# A nanobody against CutA: review of the interface

The nanobody covered a mixed surface on the bacterial divalent-cation tolerance protein CutA. A pair of helices offered charged and aliphatic side chains, an adjoining loop exposed its backbone, and neighbouring strands presented aromatic rings beside glutamates.

Target sequence: MLVVLCTCPPDQANRIAKVLVEQRVAACVNVTPSVQSIYRWQNELQKEEEALLLIKTSEAVWPALEKTLQQLHPYEVPEIIALPVARAATSYQRWVEENLCTD

Starting nanobody: QVQLVESGGGLVQAGGSLRLSCAASGSISSLWDVGWYRQAPGKQRELVAVIFRGGIALYADSVEGRSTISSDNAKNTVYLQLSSLKPEDTAVYYCNAELLLPHRGEEPVDYWGQGTQVTVSS

A model of the two together, with the target as the first chain:
Amino acid sequence: MLVVLCTCPPDQANRIAKVLVEQRVAACVNVTPSVQSIYRWQNELQKEEEALLLIKTSEAVWPALEKTLQQLHPYEVPEIIALPVARAATSYQRWVEENLCTD
Amino acid sequence: QVQLVESGGGLVQAGGSLRLSCAASGSISSLWDVGWYRQAPGKQRELVAVIFRGGIALYADSVEGRSTISSDNAKNTVYLQLSSLKPEDTAVYYCNAELLLPHRGEEPVDYWGQGTQVTVSS
Repeated sequence: MLVVLCTCPPDQANRIAKVLVEQRVAACVNVTPSVQSIYRWQNELQKEEEALLLIKTSEAVWPALEKTLQQLHPYEVPEIIALPVARAATSYQRWVEENLCTD
Repeated sequence: QVQLVESGGGLVQAGGSLRLSCAASGSISSLWDVGWYRQAPGKQRELVAVIFRGGIALYADSVEGRSTISSDNAKNTVYLQLSSLKPEDTAVYYCNAELLLPHRGEEPVDYWGQGTQVTVSS
């Protein structure tokens, strides 16, 4: 099981989350509506408000999820980071697997 | 700069069909999305359908099952097929396109067409 972190403009977060679940490349997406992204761009510190998506998926579905995110995301180089889940409650892990496309 | 020109609107009887076209003056492959919005008199503009690069489409609940959005990259044109039209579909339909941005922190750029009137008679 994977948790995928993806940031996006706040006004796009719900739309992206809905498509990921509808396409069954994510079982669940949590939307954190306001995070501060601090980064260096063109040699200057930037501070931007973004939304953070916490996406639950599987190793098997990851290639489809990444492709779908790239197609939906307004940036050519979006922040998409997958983290392995060390442990999950058995009933929740089963529920996640049941809600993903197993192509 | 991208210019958008809508066509295909008009008067149609309830239950009928229309195909709306949005022709772009540049390559649509450089766009993040192309969408159709509509505005009825006295109402706010609402999304009808959007097609993302790669062909994924999203539809408003009000037109799901009655609409298909598609693109023809060779003609730089996006189509909205509407069927089973109802009087409540009467509105000005606008095409909108947004540029794909290379990085966060870039200013969003979008373009709007002039709109095409769709009138559905009972």

All structures were predicted, and each effect came from comparing computed assessments of the interface, with nothing measured. Numbering is sequential along each chain and follows no antibody scheme. Each mutant was made from the best design so far, the incumbent, and judged against it.

## The helices and the adjoining loop

The first mutant had valine in place of Arg53, a CDR2 residue that hydrogen-bonded to the backbone of target Gln70. Predicted binding was reduced, and the nanobody could not be placed reliably. Valine lacks arginine's reach and side-chain donors, so it probably gave up a tether to the helix.

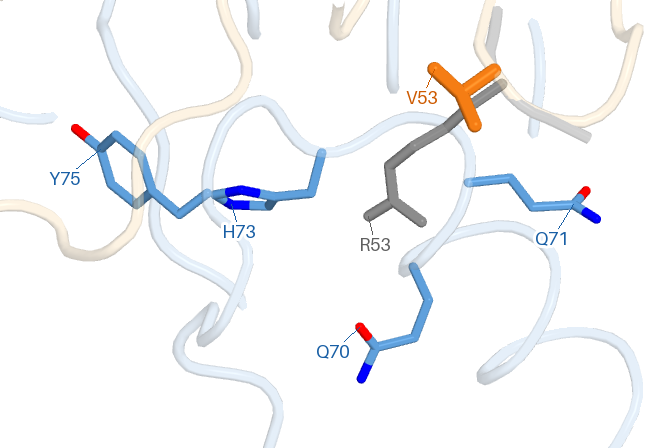
Valine in place of Arg53 near target Gln70, Gln71 and His73, with the old side chain gray, the new one orange and target residues blue. Throughout, dashed lines are the polar contacts of just the one model drawn; only those that persist from model to model count as bonds in the text.

Next came valine in place of Trp32 in CDR1, with lysine in place of Gly105 in CDR3. The tryptophan lay against target Gln12, Leu72, His73 and Pro74 and bonded to the backbone of Leu72 and His73; the glycine grazed target Tyr39, Glu48 and Tyr75. Predicted binding was essentially unchanged, and the incumbent stayed. Val32 retained only target Pro74, Lys105 met target Trp41 and Gln46, and binder Glu98 engaged target Gln12 and Arg15. Either the tryptophan was dispensable or the gains offset its loss.

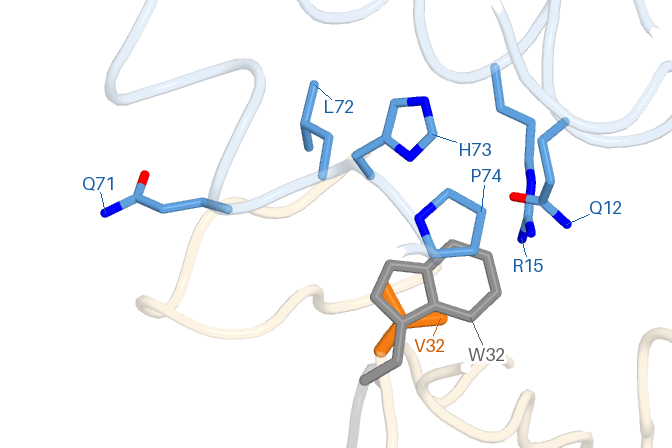
Valine in place of Trp32, with target Gln12, Leu72, His73 and Pro74.

Proline was tried in place of Leu101, a CDR3 residue that rested on target Tyr75 and made backbone-to-backbone hydrogen bonds with target Pro74 and Glu76. Predicted binding was greatly reduced, with no dependable pose. Proline has no amide hydrogen and restricts the backbone, which likely disrupted that pairing.

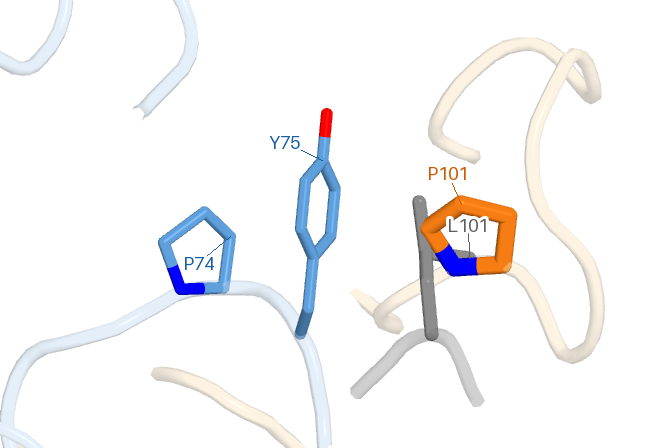
Proline in place of Leu101, overlaid on the incumbent's pose beside target Pro74 and Tyr75.

Another mutant combined isoleucine in place of Leu101, on that same target loop, with lysine in place of Leu58, a CDR2 residue lying against target Arg15 and Lys18. The reduction in predicted binding was large, and the docking became uncertain. Lysine may have been repelled by its positive neighbours, or branched isoleucine may have crowded the backbone pairing; the effects were not separated.

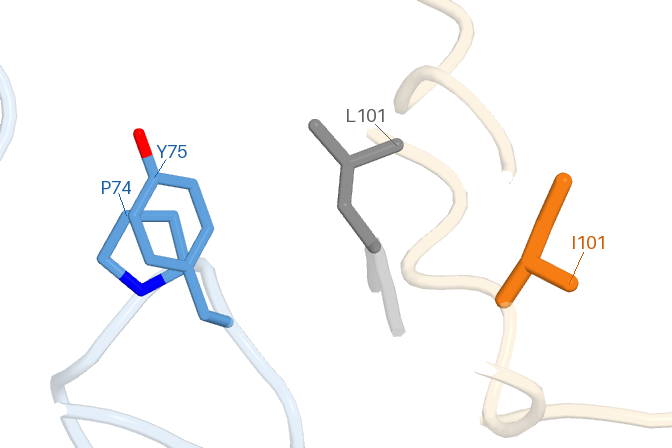
Isoleucine in place of Leu101, overlaid on the incumbent's pose beside target Pro74 and Tyr75.

Within CDR2, proline in place of Val50 accompanied valine in place of Ile56. Val50 only brushed target Arg15, whereas Ile56 sat against target Gln71 and Leu72. Predicted binding was sharply reduced, and no trustworthy complex emerged. Proline may have distorted the strand supporting CDR2, although the shorter side chain at 56 could also have contributed.

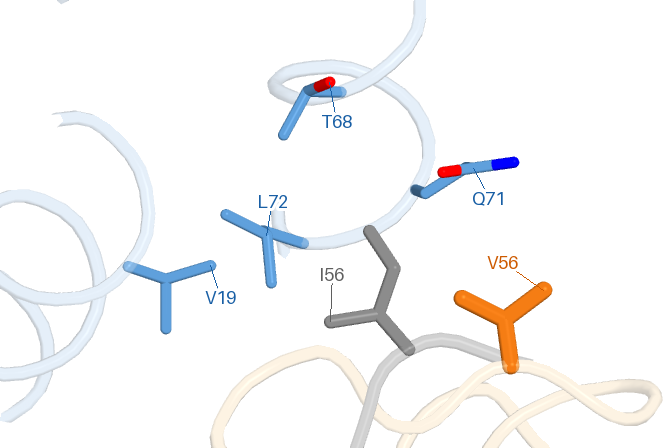
Valine in place of Ile56, overlaid on the incumbent's pose among target Val19, Thr68, Gln71 and Leu72.

## CDR3 and its neighbours

Valine in place of Glu106 altered a CDR3 residue in marginal contact with target Trp41. This left predicted binding about the same, and the replacement was not kept. Val106 found no lasting partner, while binder Leu58 gained contact with target Val19. Position 106 appeared to contribute little in this design.

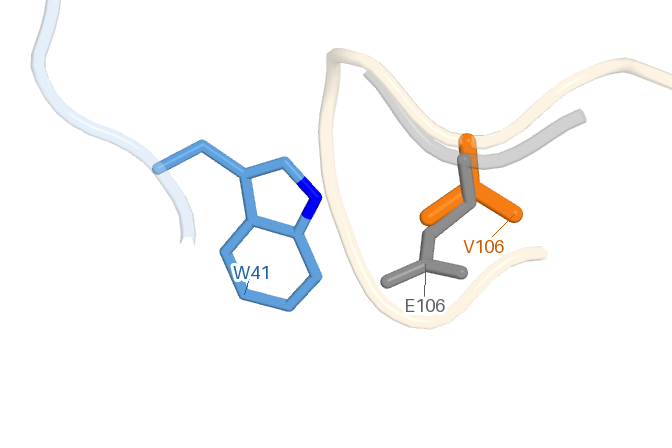
Valine in place of Glu106, beside target Trp41.

Alanine in place of Ile56 was paired with tyrosine in place of Leu101, changing the side chains that covered target Gln71 and Leu72 and target Tyr75, respectively. Predicted binding was reduced. The pose was too uncertain to show whether lost helix packing or a bulky ring at the loop was responsible.

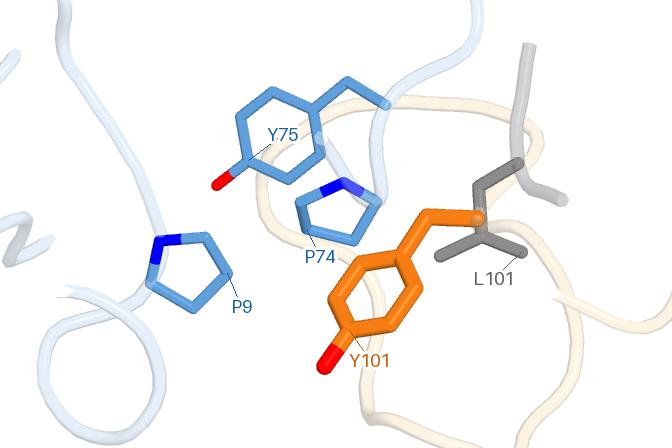
Tyrosine in place of Leu101, with target Pro9, Pro74 and Tyr75.

Arginine in place of Glu98 reversed the charge of a CDR3 residue that had no consistent target contact. Predicted binding improved, and this mutant became the incumbent. Arg98 lay close to target Arg15, a normally unfavorable meeting of like charges, so the contacts did not explain the gain.

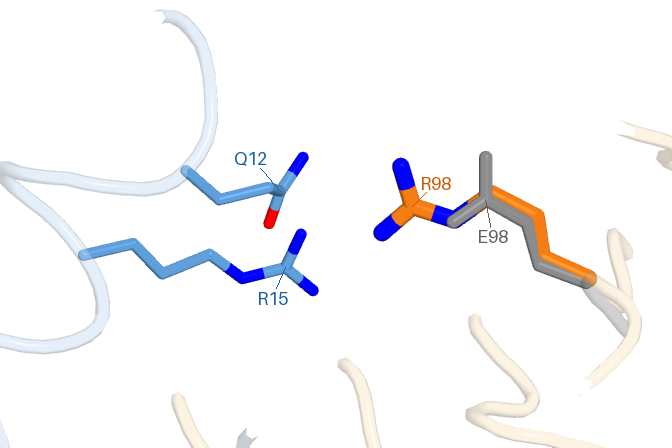
Arginine in place of Glu98, near target Gln12 and Arg15.

With Arg98 carried forward, asparagine was put in place of Leu101, which still paired with the target loop and leaned on its Tyr75. The result was reduced predicted binding. Asn101 preserved the backbone bonds to target Pro74 and Glu76 but lost the ring contact, suggesting that a short polar side chain covered the tyrosine poorly.

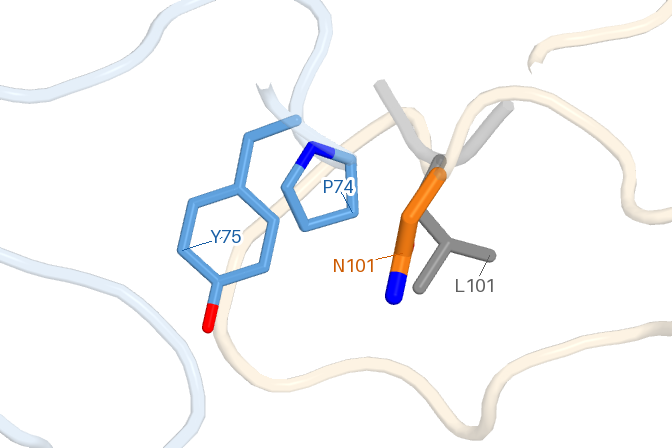
Asparagine in place of Leu101, with target Pro74 and Tyr75.

The next mutant carried asparagine in place of Arg104. This CDR3 arginine hydrogen-bonded to target Thr7, lay against target Tyr39 and Tyr75, and formed salt bridges with target Glu50 and Glu79. Predicted binding was reduced. Asn104 kept contact with the tyrosines and hydrogen-bonded to target Tyr39 and Glu50, but the salt bridges and the Thr7 bond disappeared. The acidic site seemed to prefer a long, positive side chain.

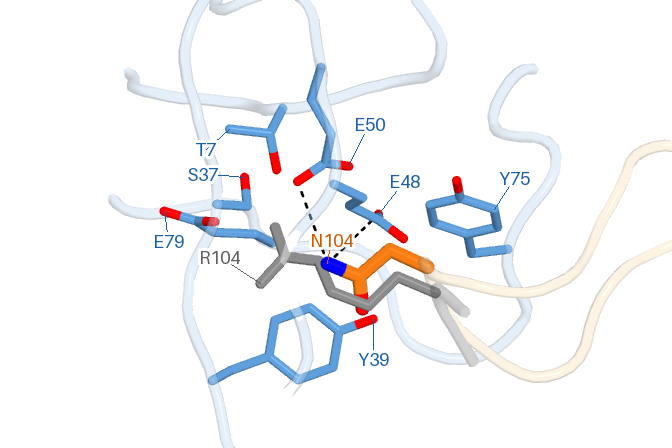
Asparagine in place of Arg104, among target Thr7, Tyr39, Glu50, Tyr75 and Glu79.

Tyrosine in place of Phe52, a CDR2 residue touching target Arg15 and Leu72, came with lysine in place of Leu101, over target Tyr75. Predicted binding was roughly unchanged, and neither was adopted. Tyr52 kept only target Leu72, while Lys101 maintained both the backbone pairing and the ring contact. Lysine's methylene chain plausibly stood in for leucine where asparagine could not.

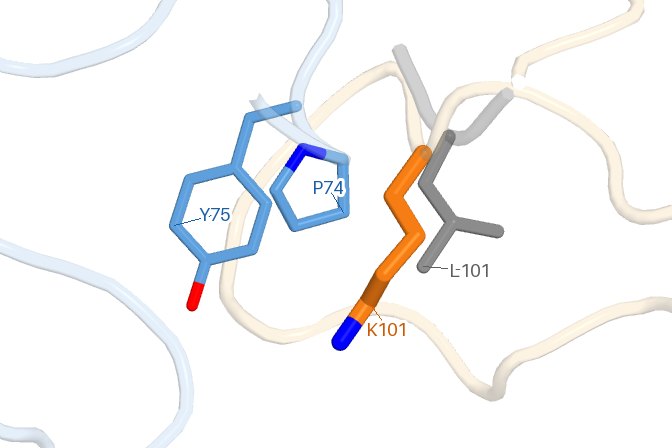
Lysine in place of Leu101, with target Pro74 and Tyr75.

Serine in place of Arg53 was combined with tyrosine in place of Arg104. The former arginine bonded to the backbone of target Gln70, and the latter bridged target Glu50 and Glu79. Predicted binding was greatly reduced, leaving no credible pose. Each position had already suffered on losing its arginine, so both replacements may have contributed.

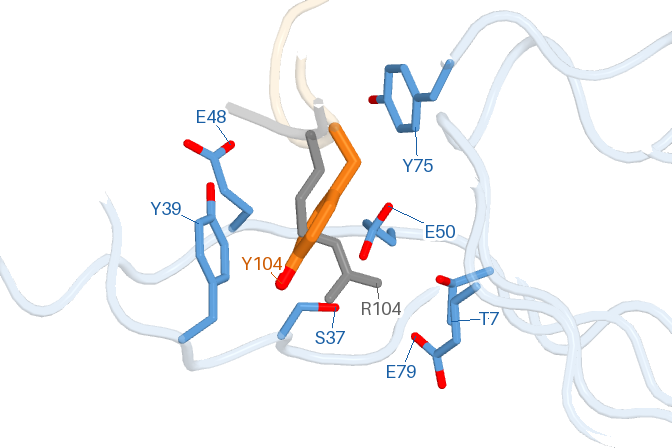
Tyrosine in place of Arg104, among target Tyr39, Glu50, Tyr75 and Glu79.

## The junction of helix and loop

One mutant brought tyrosine in place of Trp32 and threonine in place of Ile56. The tryptophan spanned target Gln12 and Leu72 through Pro74, and the isoleucine met target Gln71 and Leu72. No clear change in predicted binding followed, so the incumbent remained. Tyr32 reproduced most of the tryptophan's contacts and hydrogen-bonded to target Gln12, while Thr56 merely skimmed target Val19 and Gln23. Close packing at 56 was apparently not essential in this combination.

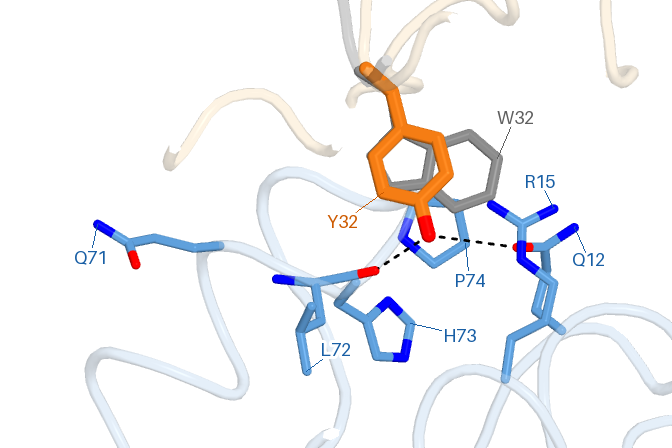
Tyrosine in place of Trp32, with target Gln12, Leu72, His73 and Pro74.

Valine in place of Gly54 added a side chain where CDR2 lightly touched target Gln71. Predicted binding was reduced, and the nanobody's placement became doubtful. The turn may have needed glycine's backbone freedom, or lacked room for valine.

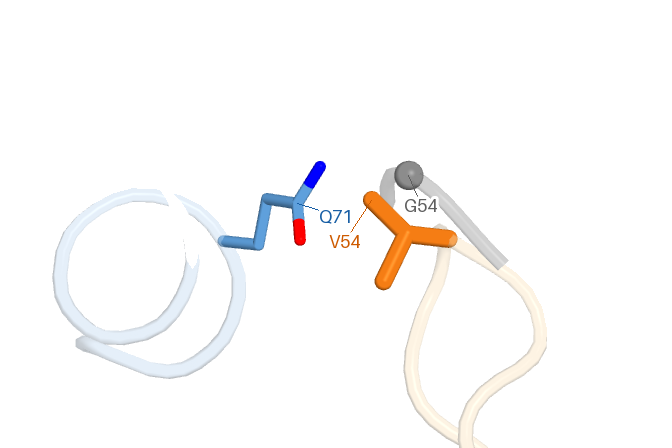
Valine in place of Gly54, beside target Gln71.

Arginine was then tried in place of Leu101, the partner of target Pro74, Tyr75 and Glu76. It improved predicted binding and joined Arg98 in the incumbent. Arg101 kept the backbone bonds and the ring contact, although binder Leu100 lost its own contact with target Tyr75. A long positive side chain may have suited the acidic surroundings, but this model showed no new contact to account for the gain.

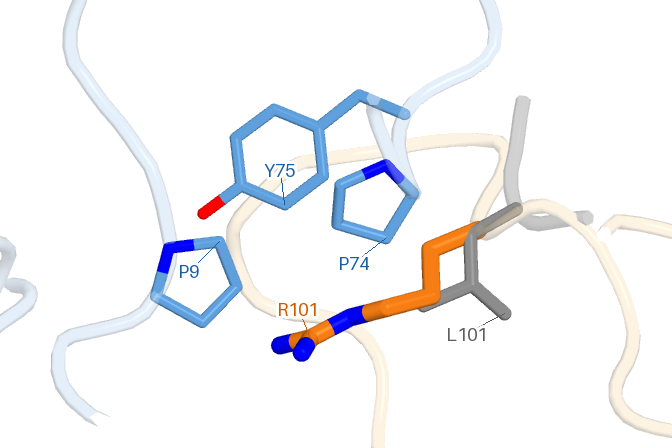
Arginine in place of Leu101, with target Pro9, Pro74 and Tyr75.

In CDR1, phenylalanine in place of Leu31 came with serine in place of Trp32. The leucine had no stable target partner, while the tryptophan still covered target Gln12 and Leu72 through Pro74. Predicted binding was greatly improved, and both replacements were carried forward. Phe31 made no persistent contact, and Ser32 touched only target Pro74. Elsewhere, binder Tyr37 bonded to target Arg15, binder Arg53 bonded to the backbone of target His73, and binder Leu58 met target Lys18, while binder His103 left target Tyr39. Removing the large ring may have let the nanobody settle against the helices, but neither replacement was tested alone.

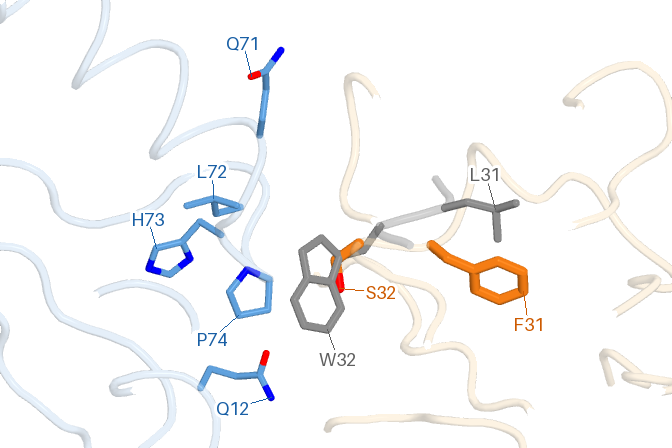
Serine in place of Trp32 and phenylalanine in place of Leu31, with target Gln12, Leu72, His73 and Pro74.

## The strands and the charged helix face

Proline was put in place of Arg104, which still engaged target Thr7, Tyr39, Glu50, Tyr75 and Glu79. Predicted binding was reduced. Pro104 nestled against target Tyr39, Glu48, Glu50 and Tyr75 without the arginine's polar bonds, and a salt bridge that binder Arg101 had by then formed with target Glu48 also vanished. New contacts nearby, including binder Pro102 on target Trp41, apparently could not make up for the lost charge pairing.

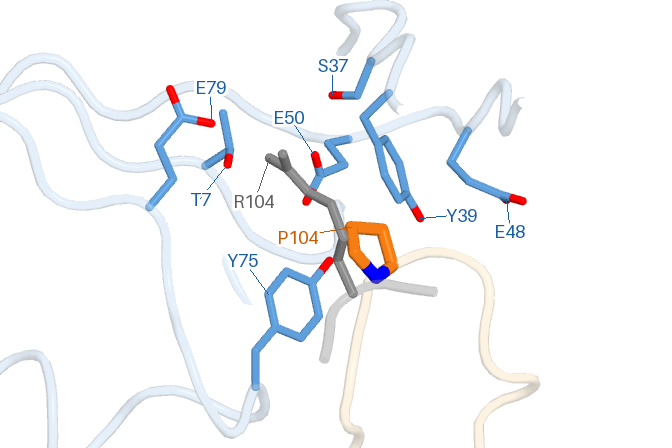
Proline in place of Arg104, among target Tyr39, Glu48, Glu50, Tyr75 and Glu79.

Histidine in place of Asp33 accompanied valine in place of Leu58. The CDR1 aspartate by now only grazed target Gln12 and Arg15, whereas the leucine lay across target Arg15, Lys18 and Val19. Together they reduced predicted binding. His33 remained peripheral and Val58 scarcely reached the helix. Binder Val50 gained contact with target Arg15, but binder Tyr37 lost its bond to that residue and binder Asp61 lost its salt bridge to target Lys18. Shortening residue 58 plausibly loosened this edge, though histidine could have shared the responsibility.

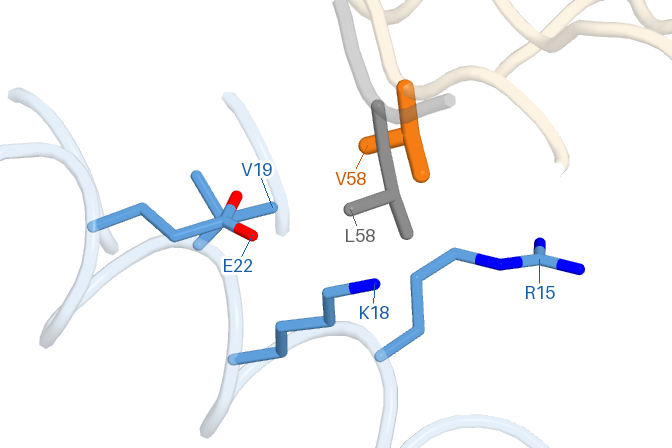
Valine in place of Leu58, with target Arg15, Lys18, Val19 and Glu22.

Leucine in place of Pro102 was paired with proline in place of Gly105. Pro102 made a backbone hydrogen bond with target Val77, and Gly105 brushed target Tyr39 and Trp41. This mutant showed reduced predicted binding. Pro105 met target Trp41 and Gln46, but Leu102 lost the backbone bond and binder Glu106 came away from target Trp41. Moving the proline probably reshaped CDR3.

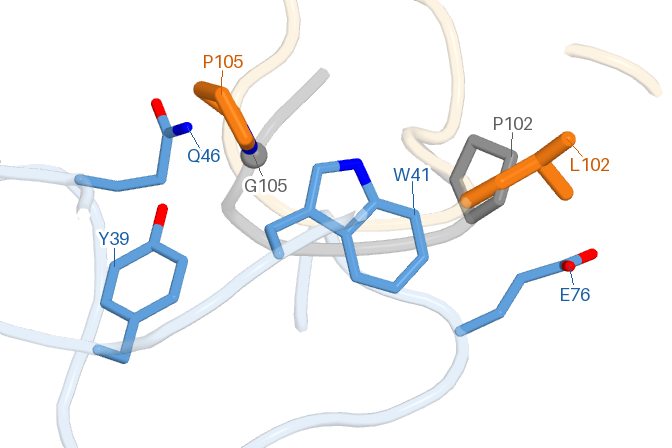
Leucine in place of Pro102 and proline in place of Gly105, with target Tyr39, Trp41, Gln46 and Glu76.

## The whole interface

The best design carried Phe31, Ser32, Arg98 and Arg101. Its predicted binding was greatly improved over the start, and its interface was modelled with confidence.

Final nanobody: QVQLVESGGGLVQAGGSLRLSCAASGSISSFSDVGWYRQAPGKQRELVAVIFRGGIALYADSVEGRSTISSDNAKNTVYLQLSSLKPEDTAVYYCNARLLRPHRGEEPVDYWGQGTQVTVSS

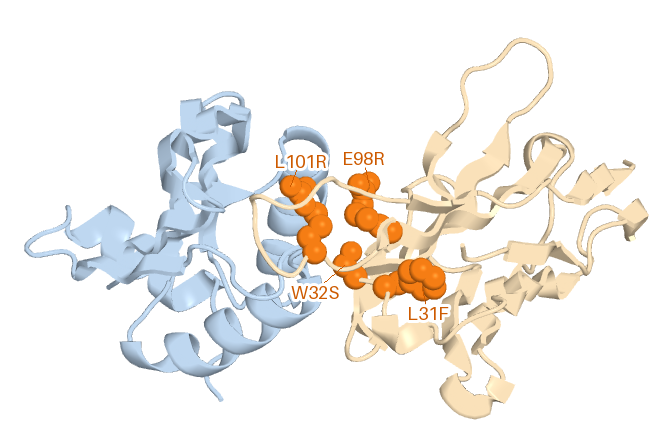
The whole final complex, with the target pale blue, the binder pale orange and side chains that differ from the start as orange spheres.

The predictions favored a CDR3 whose backbone at 101 and 102 paired with target Pro74, Glu76 and Val77. Position 101 suited a side chain with enough aliphatic length to cover target Tyr75, and did best with arginine, which in the final model also reached target Glu48. Position 104 favored arginine, lying against the tyrosines and bridging target Glu50 and Glu79. Arginine also outperformed glutamate at 98, where a salt bridge to target Asp11 in the final model offered a possible reason.

Along the helices, the predictions favored binder Arg53 for bonding to the target backbone, glycine at 54, and leucine at 58 across target Arg15, Lys18 and Val19, supported by framework Tyr37 and Asp61. Binder Phe52 and Ile56 covered target Leu72. CDR1 needed no large ring at 32 and did best with Phe31 and Ser32 together.

The replacements to avoid, on these predictions, were those that removed Arg53 or Arg104, put proline or asparagine at 101, or added valine's bulk at 54. Proline at binder position 50, lysine or valine at 58, isoleucine or tyrosine at 101, and loss of Pro102 were also suspect, although each was seen only alongside another replacement.